Varying a nanobody against a BFN domain

The nanobody covered a patch of β-strands, their neighboring loops and a short C-terminal stretch of helix on a BFN domain-containing protein from Planctomycetota. All structures and binding effects described here came from computation, not measurement.

Target: MPVKMQLTRVIISEINDQQAIYLKEVDGVRTFPILIGEFEANIINRRLLEEPPHRPLTHDLLRMVIHALGGEPLEVVVSEIKDHTYFAVLKLQQNDQLIDIDCRPSDAIALSAHYDPPLPIYVAEEVLDEVS

Starting nanobody: QVQLQESGGGLVQAGGSLRLSCAASGSSGIFWIMGWYRQAPGKLRELVAAITFYDDTGYADSVKGRFTISRDNAKNTVYLQMNSLKAEDTAVYYCNALNFEGRKLQKYWGQGTQVTVSS

Backbone model:
Amino acid sequence: MPVKMQLTRVIISEINDQQAIYLKEVDGVRTFPILIGEFEANIINRRLLEEPPHRPLTHDLLRMVIHALGGEPLEVVVSEIKDHTYFAVLKLQQNDQLIDIDCRPSDAIALSAHYDPPLPIYVAEEVLDEVS
Amino acid sequence: QVQLQESGGGLVQAGGSLRLSCAASGSSGIFWIMGWYRQAPGKLRELVAAITFYDDTGYADSVKGRFTISRDNAKNTVYLQMNSLKAEDTAVYYCNALNFEGRKLQKYWGQGTQVTVSS
Repeated sequence: MPVKMQLTRVIISEINDQQAIYLKEVDGVRTFPILIGEFEANIINRRLLEEPPHRPLTHDLLRMVIHALGGEPLEVVVSEIKDHTYFAVLKLQQNDQLIDIDCRPSDAIALSAHYDPPLPIYVAEEVLDEVS
Repeated sequence: QVQLQESGGGLVQAGGSLRLSCAASGSSGIFWIMGWYRQAPGKLRELVAAITFYDDTGYADSVKGRFTISRDNAKNTVYLQMNSLKAEDTAVYYCNALNFEGRKLQKYWGQGTQVTVSS
């Protein structure tokens, strides 16, 4: 069963070009980091700090296109880890049809942060077992 | 090469206190998570407490309110202050640390330190 998680922190390192997010169980003790790209880290960080972007961002455009096509995002699932790479699924509904879209966790979580409240984030138990 | 050295275990009476320390050495960058696990005889290893590089903490329900985890990033050292110890806290306590080698998440373990709580 997927475990509900909370984004607790975004890290932008100036020393070694590494950026990460920390996810923590909402109703538990497990926490782990996911390395992400610099652009995704900055996008997520700006949403957490409520700073206005200096130009339109890709994830805001993604949100607008989804809605323009009649889609309704429901949740994000970090679904598996293969060869040290994390995979996520964006779950959305269109015309009463459930659609799963494979994506990077960084992109899915960035999209989630564009909602108020953010989209729920889940992590598959087998991913947590490997990283915790 | 990363090495973890635990200290501070021993024998203590119920209700007493111990402070565990674990120093990480070696050149490997940021230890994104450090923590403590324990394993009692005949039981599975369990997570006791964890702390991120930015001092965000988590505790198992069985120790919440009695144990406090902290870290000193300058020394790459994690601590576990254990108060109000009970017989069921008797176990080997293992220090754990996590970093990234490239994209690969690496976990390191100490040799363990015995904590024995006499009833």

Numbering runs sequentially along each chain, rather than by an antibody scheme. Changed residues always belong to the nanobody, and the residues they touch belong to the target. Each variant was built from and compared with the parent, the best design up to that point.

Variant 1. Tyr54 to Trp replaced a CDR2 ring lying against target Arg9, Ile11 and Tyr22, while Leu105 to Ile altered a CDR3 contact with Val131. Predicted affinity was compromised. No reliable pose emerged, so a misfit of the larger ring or the β-branched side chain remained conjecture.

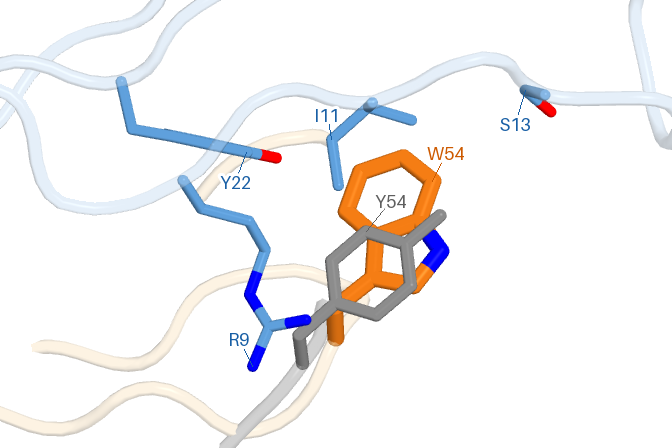
Tyr54 to Trp near Arg9, Ile11 and Tyr22, with the old side chain gray, the new one orange and target residues blue. In every panel, a dashed line is a polar contact in that particular model; the text counts only contacts that most of the models share.

Variant 2. Gly58 to Lys added a side chain at a CDR2 position without steady contacts, and Phe100 to Asp replaced a CDR3 ring resting on target Pro33 and Leu35. According to the prediction, this variant bound far worse than the parent. Its placement was uncertain, but a carboxylate would plausibly suit that nonpolar patch poorly.

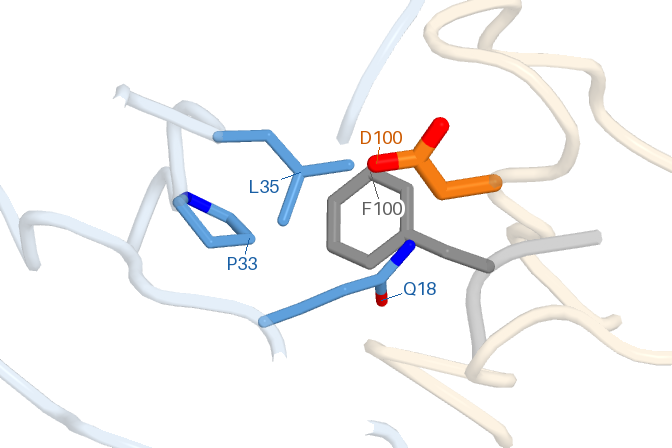
Phe100 to Asp beside target Gln18, Pro33 and Leu35.

Variant 3. Phe100 to Tyr added a hydroxyl to the ring on target Pro33 and Leu35, and Arg103 to Lys shortened a residue hydrogen-bonded to Thr85. Modelled binding appeared unaffected. Tyr100 kept the packing and hydrogen-bonded to Tyr86 and the Pro33 backbone. However, Lys103 only grazed His84 and Thr85, and nanobody Tyr54 left Tyr22, so gains and losses may have cancelled.

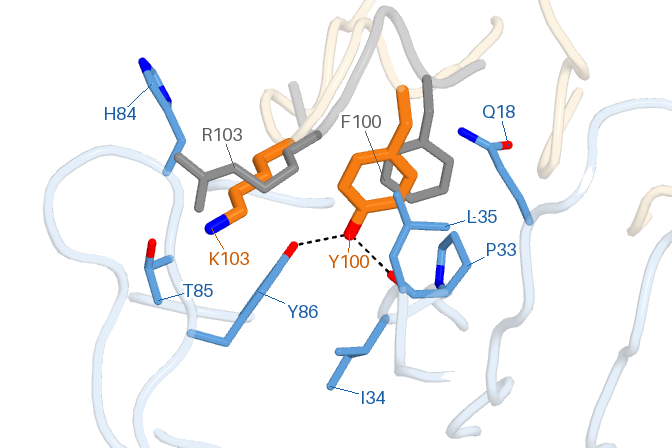
Phe100 to Tyr and Arg103 to Lys near target Pro33, Leu35, His84, Thr85 and Tyr86.

Variant 4. Asp56 to Met removed the charge paired with target Arg9, and Leu98 to Ser shrank a CDR3 side chain touching Pro33. Expected affinity was severely compromised. The complex could not be modelled reliably; losing either the salt bridge or the nonpolar contact could have contributed.

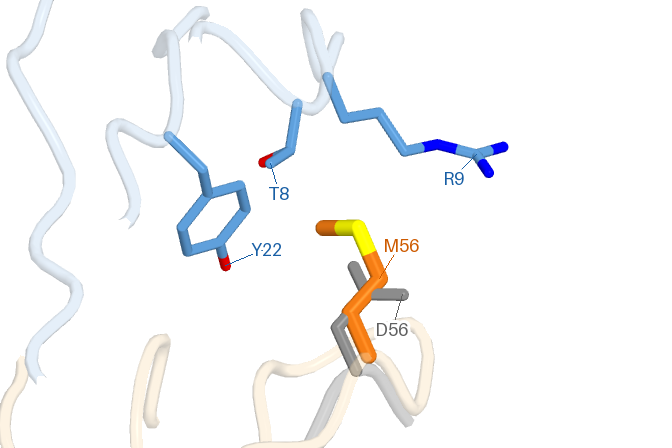
Asp56 to Met near target Thr8, Arg9 and Tyr22.

Variant 5. Trp32 to Phe and Ile33 to Arg altered CDR1. The tryptophan had contacted target Ile11, Ala20, Tyr22 and Pro33, and the isoleucine Tyr22, Thr31 and Pro33. The variant was predicted to bind much like the parent. Nanobody Phe32 preserved the packing and a backbone hydrogen bond to Tyr22, suggesting that a smaller aromatic sufficed. Arg33 hydrogen-bonded to the backbones of Thr31 and Val131, while nanobody Ile30 gained contact with Ile11 and Tyr54 lost Tyr22.

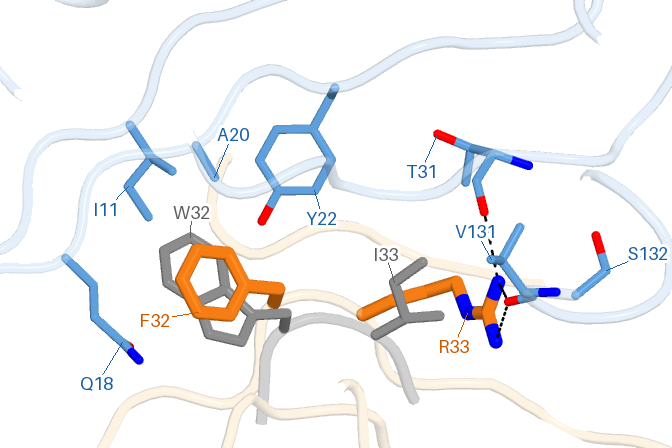
Trp32 to Phe and Ile33 to Arg near target Ile11, Ala20, Tyr22, Thr31 and Val131.

Variant 6. Leu98 to Tyr and Leu105 to Val reshaped the contacts with target Pro33 and Val131, respectively. With these changes, computed binding appeared greatly diminished. No dependable pose was available to explain it, although leucine's shape may have mattered at either site.

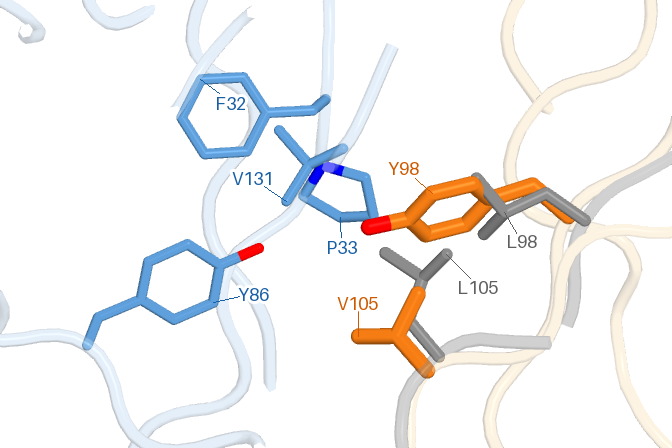
Leu98 to Tyr and Leu105 to Val near target Phe32, Pro33, Tyr86 and Val131.

Variant 7. Tyr54 to Gln replaced the ring on target Arg9, Ile11 and Tyr22, and Lys107 to Tyr replaced a CDR3 residue hydrogen-bonded to the Ser132 backbone. Predicted affinity fell sharply. The binding geometry was unresolved, but glutamine lacks tyrosine's broad packing face, and tyrosine lacks lysine's flexible, charged tip.

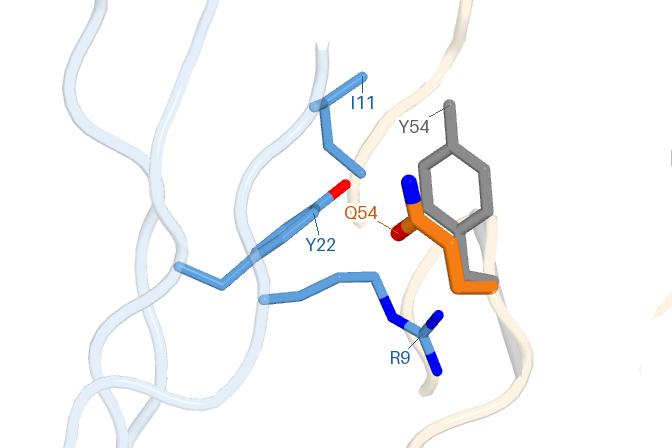
Tyr54 to Gln, superimposed on the parent's pose, near target Arg9, Ile11 and Tyr22.

Variant 8. Thr57 to Pro altered a CDR2 residue whose backbone hydrogen-bonded to target Lys24, and Lys104 to Ile altered a CDR3 residue lying against His84. According to the prediction, the variant bound far better, and it became the parent. Both contacts persisted; nanobody Phe53 gained a backbone hydrogen bond to Tyr22, while Asp56 lost its bridge to Arg9. Proline may have steadied the loop, or isoleucine may have offered His84 a better nonpolar surface, but neither was tested alone.

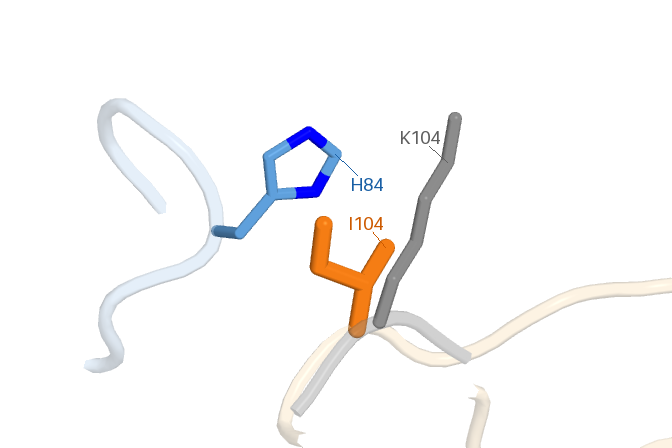
Lys104 to Ile beside target His84.

Variant 9. Tyr54 to Leu replaced a ring now touching target Arg9 and Ile11, and Leu98 to Gln replaced a residue now only brushing Val131. Modelled binding appeared much weaker. Leu54 retained only Ile11, and Gln98 stayed marginal. Added contacts, including a restored Asp56 bridge to Arg9, apparently could not offset the missing ring or the added polarity.

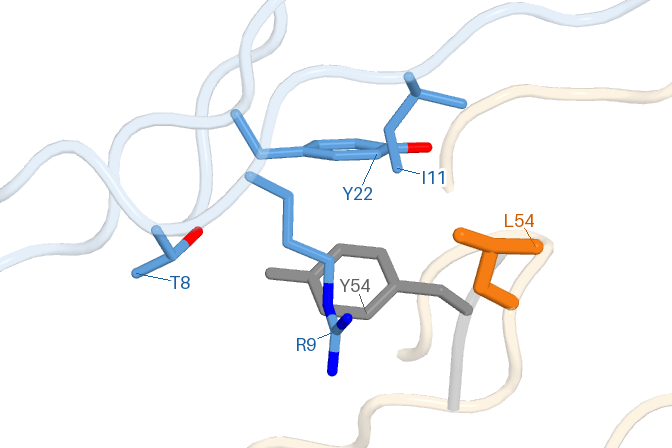
Tyr54 to Leu near target Thr8, Arg9, Ile11 and Tyr22.

Variant 10. Gly58 to Phe put a ring where there had been no steady contact, and Arg103 to Asn shortened a residue grazing target Leu35 and His84. Expected affinity was badly compromised, and no trustworthy pose was found. Position 58 may have lacked room for a side chain or needed glycine's backbone freedom.

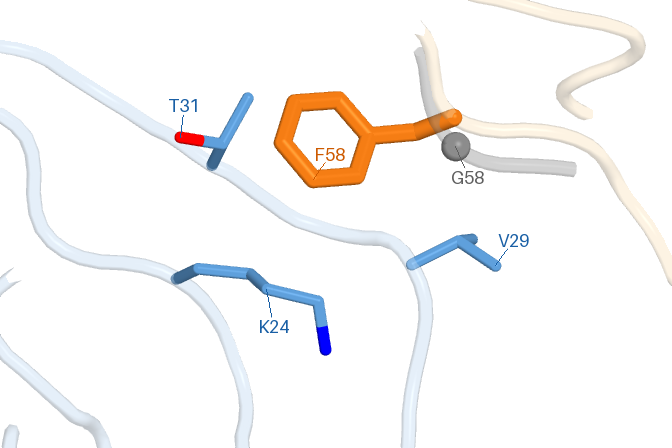
Gly58 to Phe near target Lys24, Val29 and Thr31.

Variant 11. Gly58 to Asp added charge at that same position, and Tyr59 to Trp enlarged a CDR2 residue just reaching target Val29. The variant was predicted to bind far worse than the parent. Yet Asp58 formed a salt bridge with Lys24 and touched Val29, Trp59 remained peripheral, and Asp56 regained Arg9. These contacts did not explain the loss, which again hinted at a need for glycine.

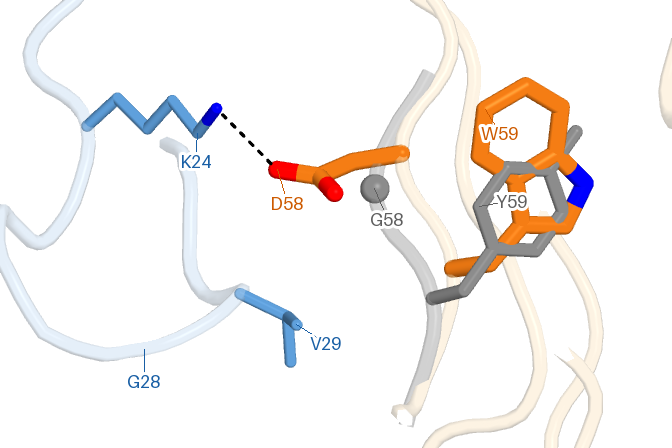
Gly58 to Asp and Tyr59 to Trp near target Lys24, Gly28 and Val29.

Variant 12. Tyr59 to Phe removed a hydroxyl from the residue skimming target Val29, and Ile104 to Leu shifted the branching of the side chain on His84. Computed binding appeared strongly diminished. Phe59 stayed marginal, Leu104 reached both His84 and Tyr86, and Asp56 again bridged to Arg9. The contacts offered no clear cause.

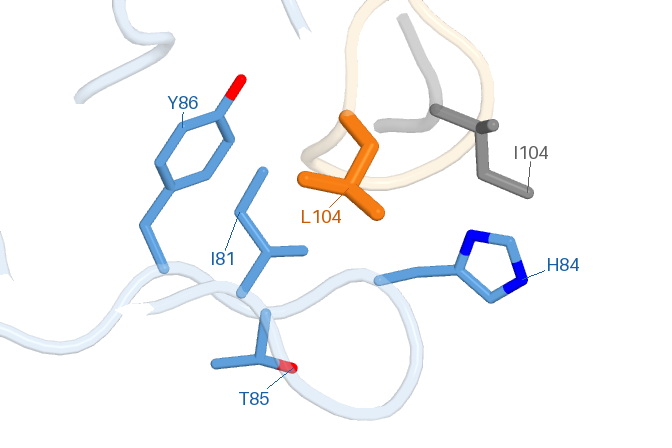
Ile104 to Leu near target Ile81, His84, Thr85 and Tyr86.

Variant 13. Phe53 to Val and Tyr54 to Leu replaced adjacent rings; the first residue had made a backbone hydrogen bond to target Tyr22, and the second had touched Arg9 and Ile11. Predicted affinity dropped steeply. Val53 contacted Tyr22 without that bond, and Leu54 again kept only Ile11. Although CDR1 gained contacts with Ser13 and Asn16, this part of CDR2 seemed to need aromatic coverage.

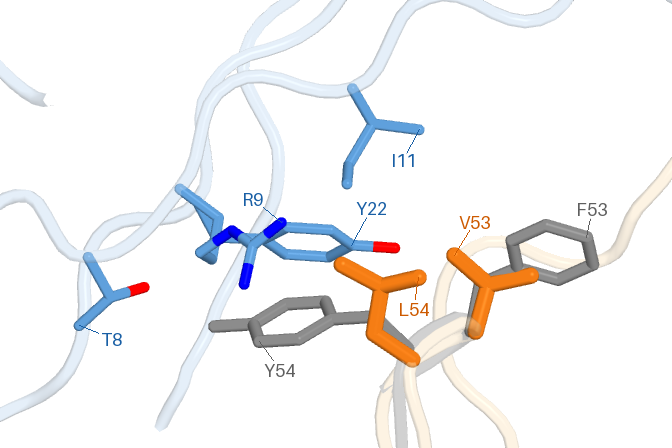
Phe53 to Val and Tyr54 to Leu near target Arg9, Ile11 and Tyr22.

Variant 14. Ile33 to Val trimmed a side chain touching target Tyr22, Thr31 and Pro33, and Phe53 to Tyr extended the residue backbone-bonded to Tyr22. According to the prediction, the variant bound better, and it became the parent. Val33 kept only Thr31, and Tyr53 merely grazed Ile15 and Tyr22. Elsewhere, framework Leu47 met Arg30, Arg103 settled against Leu35, and Lys107 hydrogen-bonded to the Asp129 backbone. The benefit may therefore have come from a subtle reseating of the nanobody.

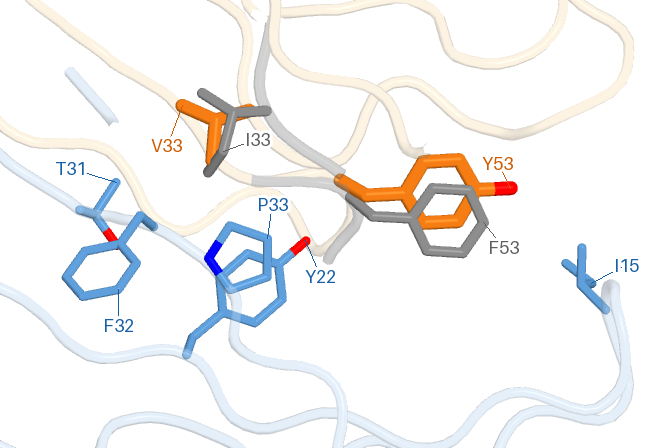
Ile33 to Val and Phe53 to Tyr near target Ile15, Tyr22, Thr31 and Pro33.

Variant 15. Trp32 to Ile replaced the ring amid target Ile11, Ala20, Tyr22 and Pro33, and Leu105 to Phe enlarged a residue now touching Pro33 and Val131. Modelled binding appeared greatly reduced, with no credible pose. Since phenylalanine had been tolerated at position 32, that site may have required a flat ring, though the change at 105 could equally have been responsible.

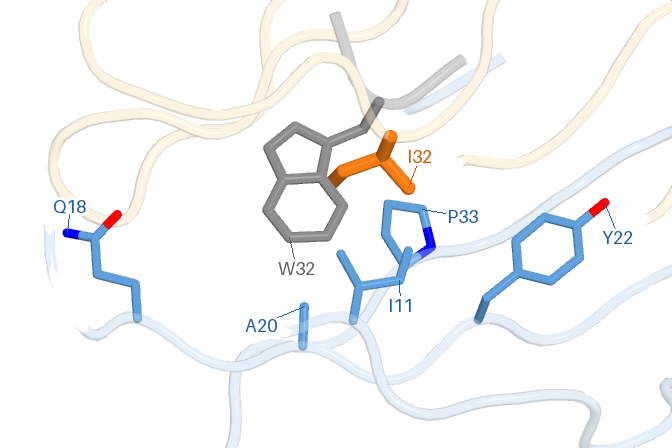
Trp32 to Ile near target Ile11, Ala20, Tyr22 and Pro33.

Variant 16. Pro57 to Ser altered the residue backbone-bonded to target Lys24, and Arg103 to Tyr replaced the side chain on Leu35. Expected affinity was essentially unaltered, and the parent was kept. Ser57 made only slight contact with Lys24, while Tyr103 still lay against Leu35. Neither proline's rigidity nor arginine's charge seemed essential, unless the changes offset each other.

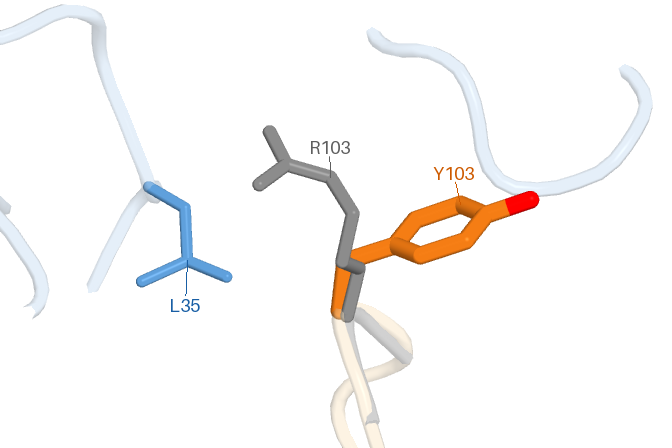
Arg103 to Tyr beside target Leu35.

Variant 17. Tyr53 to Phe reverted the residue grazing target Ile15 and Tyr22, and Asp56 to Glu lengthened an acid now paired with Lys24. The variant was predicted to bind worse than the parent. Phe53 recovered its backbone bond to Tyr22, but Glu56 bridged to Arg9 instead, and Pro57 lost its bond to Lys24. The longer acid may have drawn CDR2 away from that lysine.

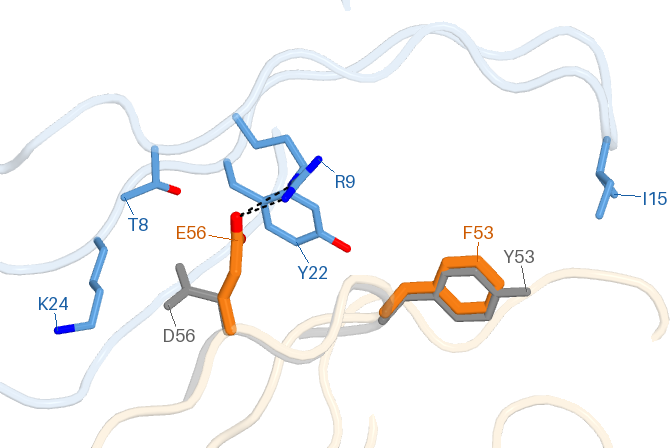
Tyr53 to Phe and Asp56 to Glu near target Arg9, Ile15, Tyr22 and Lys24.

Variant 18. Thr52 to His enlarged a CDR2 residue on target Tyr22, and Tyr54 to Met replaced the ring spanning Arg9, Ile11 and Tyr22. Computed binding appeared far weaker. His52 added a hydrogen bond to Thr31, and Met54 touched Arg9 and Ile11 but not Tyr22. In CDR3, Arg103 left Leu35 and Lys107 switched from Asp129 to Glu130, suggesting that the changes had shifted the whole interface.

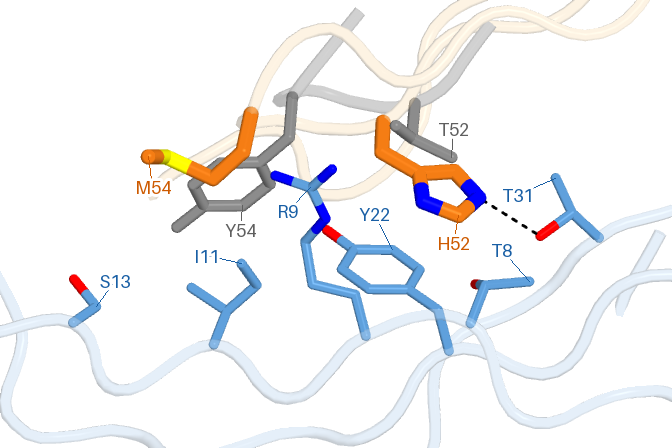
Thr52 to His and Tyr54 to Met near target Arg9, Ile11, Tyr22 and Thr31.

Variant 14 was the best design overall, carrying Ile33 to Val, Phe53 to Tyr, Thr57 to Pro and Lys104 to Ile. Its interface was modelled with confidence, and it was predicted to bind far better than the starting nanobody.

Final nanobody: QVQLQESGGGLVQAGGSLRLSCAASGSSGIFWVMGWYRQAPGKLRELVAAITYYDDPGYADSVKGRFTISRDNAKNTVYLQMNSLKAEDTAVYYCNALNFEGRILQKYWGQGTQVTVSS

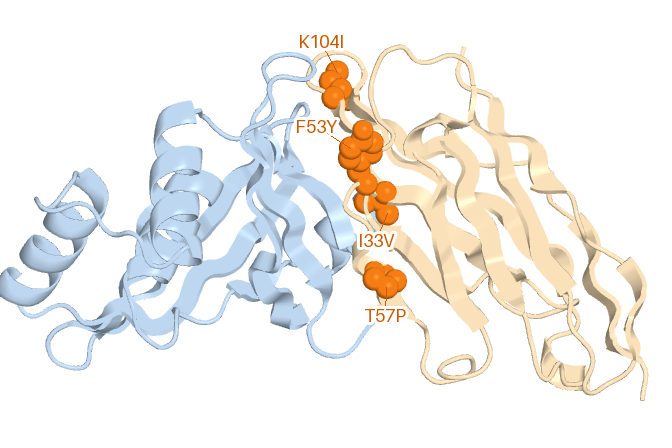
The final complex, with the target pale blue, the nanobody pale orange and side chains differing from the start as orange spheres.

Because changes came in pairs, preferences at single positions remained inferences. The predictions favored aromatic nanobody residues over the target's strands: Trp or Phe at 32 against Ile11, Ala20, Tyr22 and Pro33; Tyr at 54 across Arg9, Ile11 and Tyr22; and Phe or Tyr at 100 on Pro33 and Leu35. Around these, they favored Leu98 on target Phe32, Leu105 on Pro33 and Val131, Ile104 on His84, Asp56 and the backbone of residue 57 at Lys24, and Lys107 at the C-terminal backbone. Positions 33, 57 and 103 allowed some variety, with Val33 and Tyr53 preferred as a pair.

The predictions argued against adding a side chain at nanobody Gly58, putting an acid at 100, or replacing Tyr54, Tyr59, Leu98 or Leu105, even conservatively. Extra salt bridges and hydrogen bonds were no guarantee of better predicted binding to this target.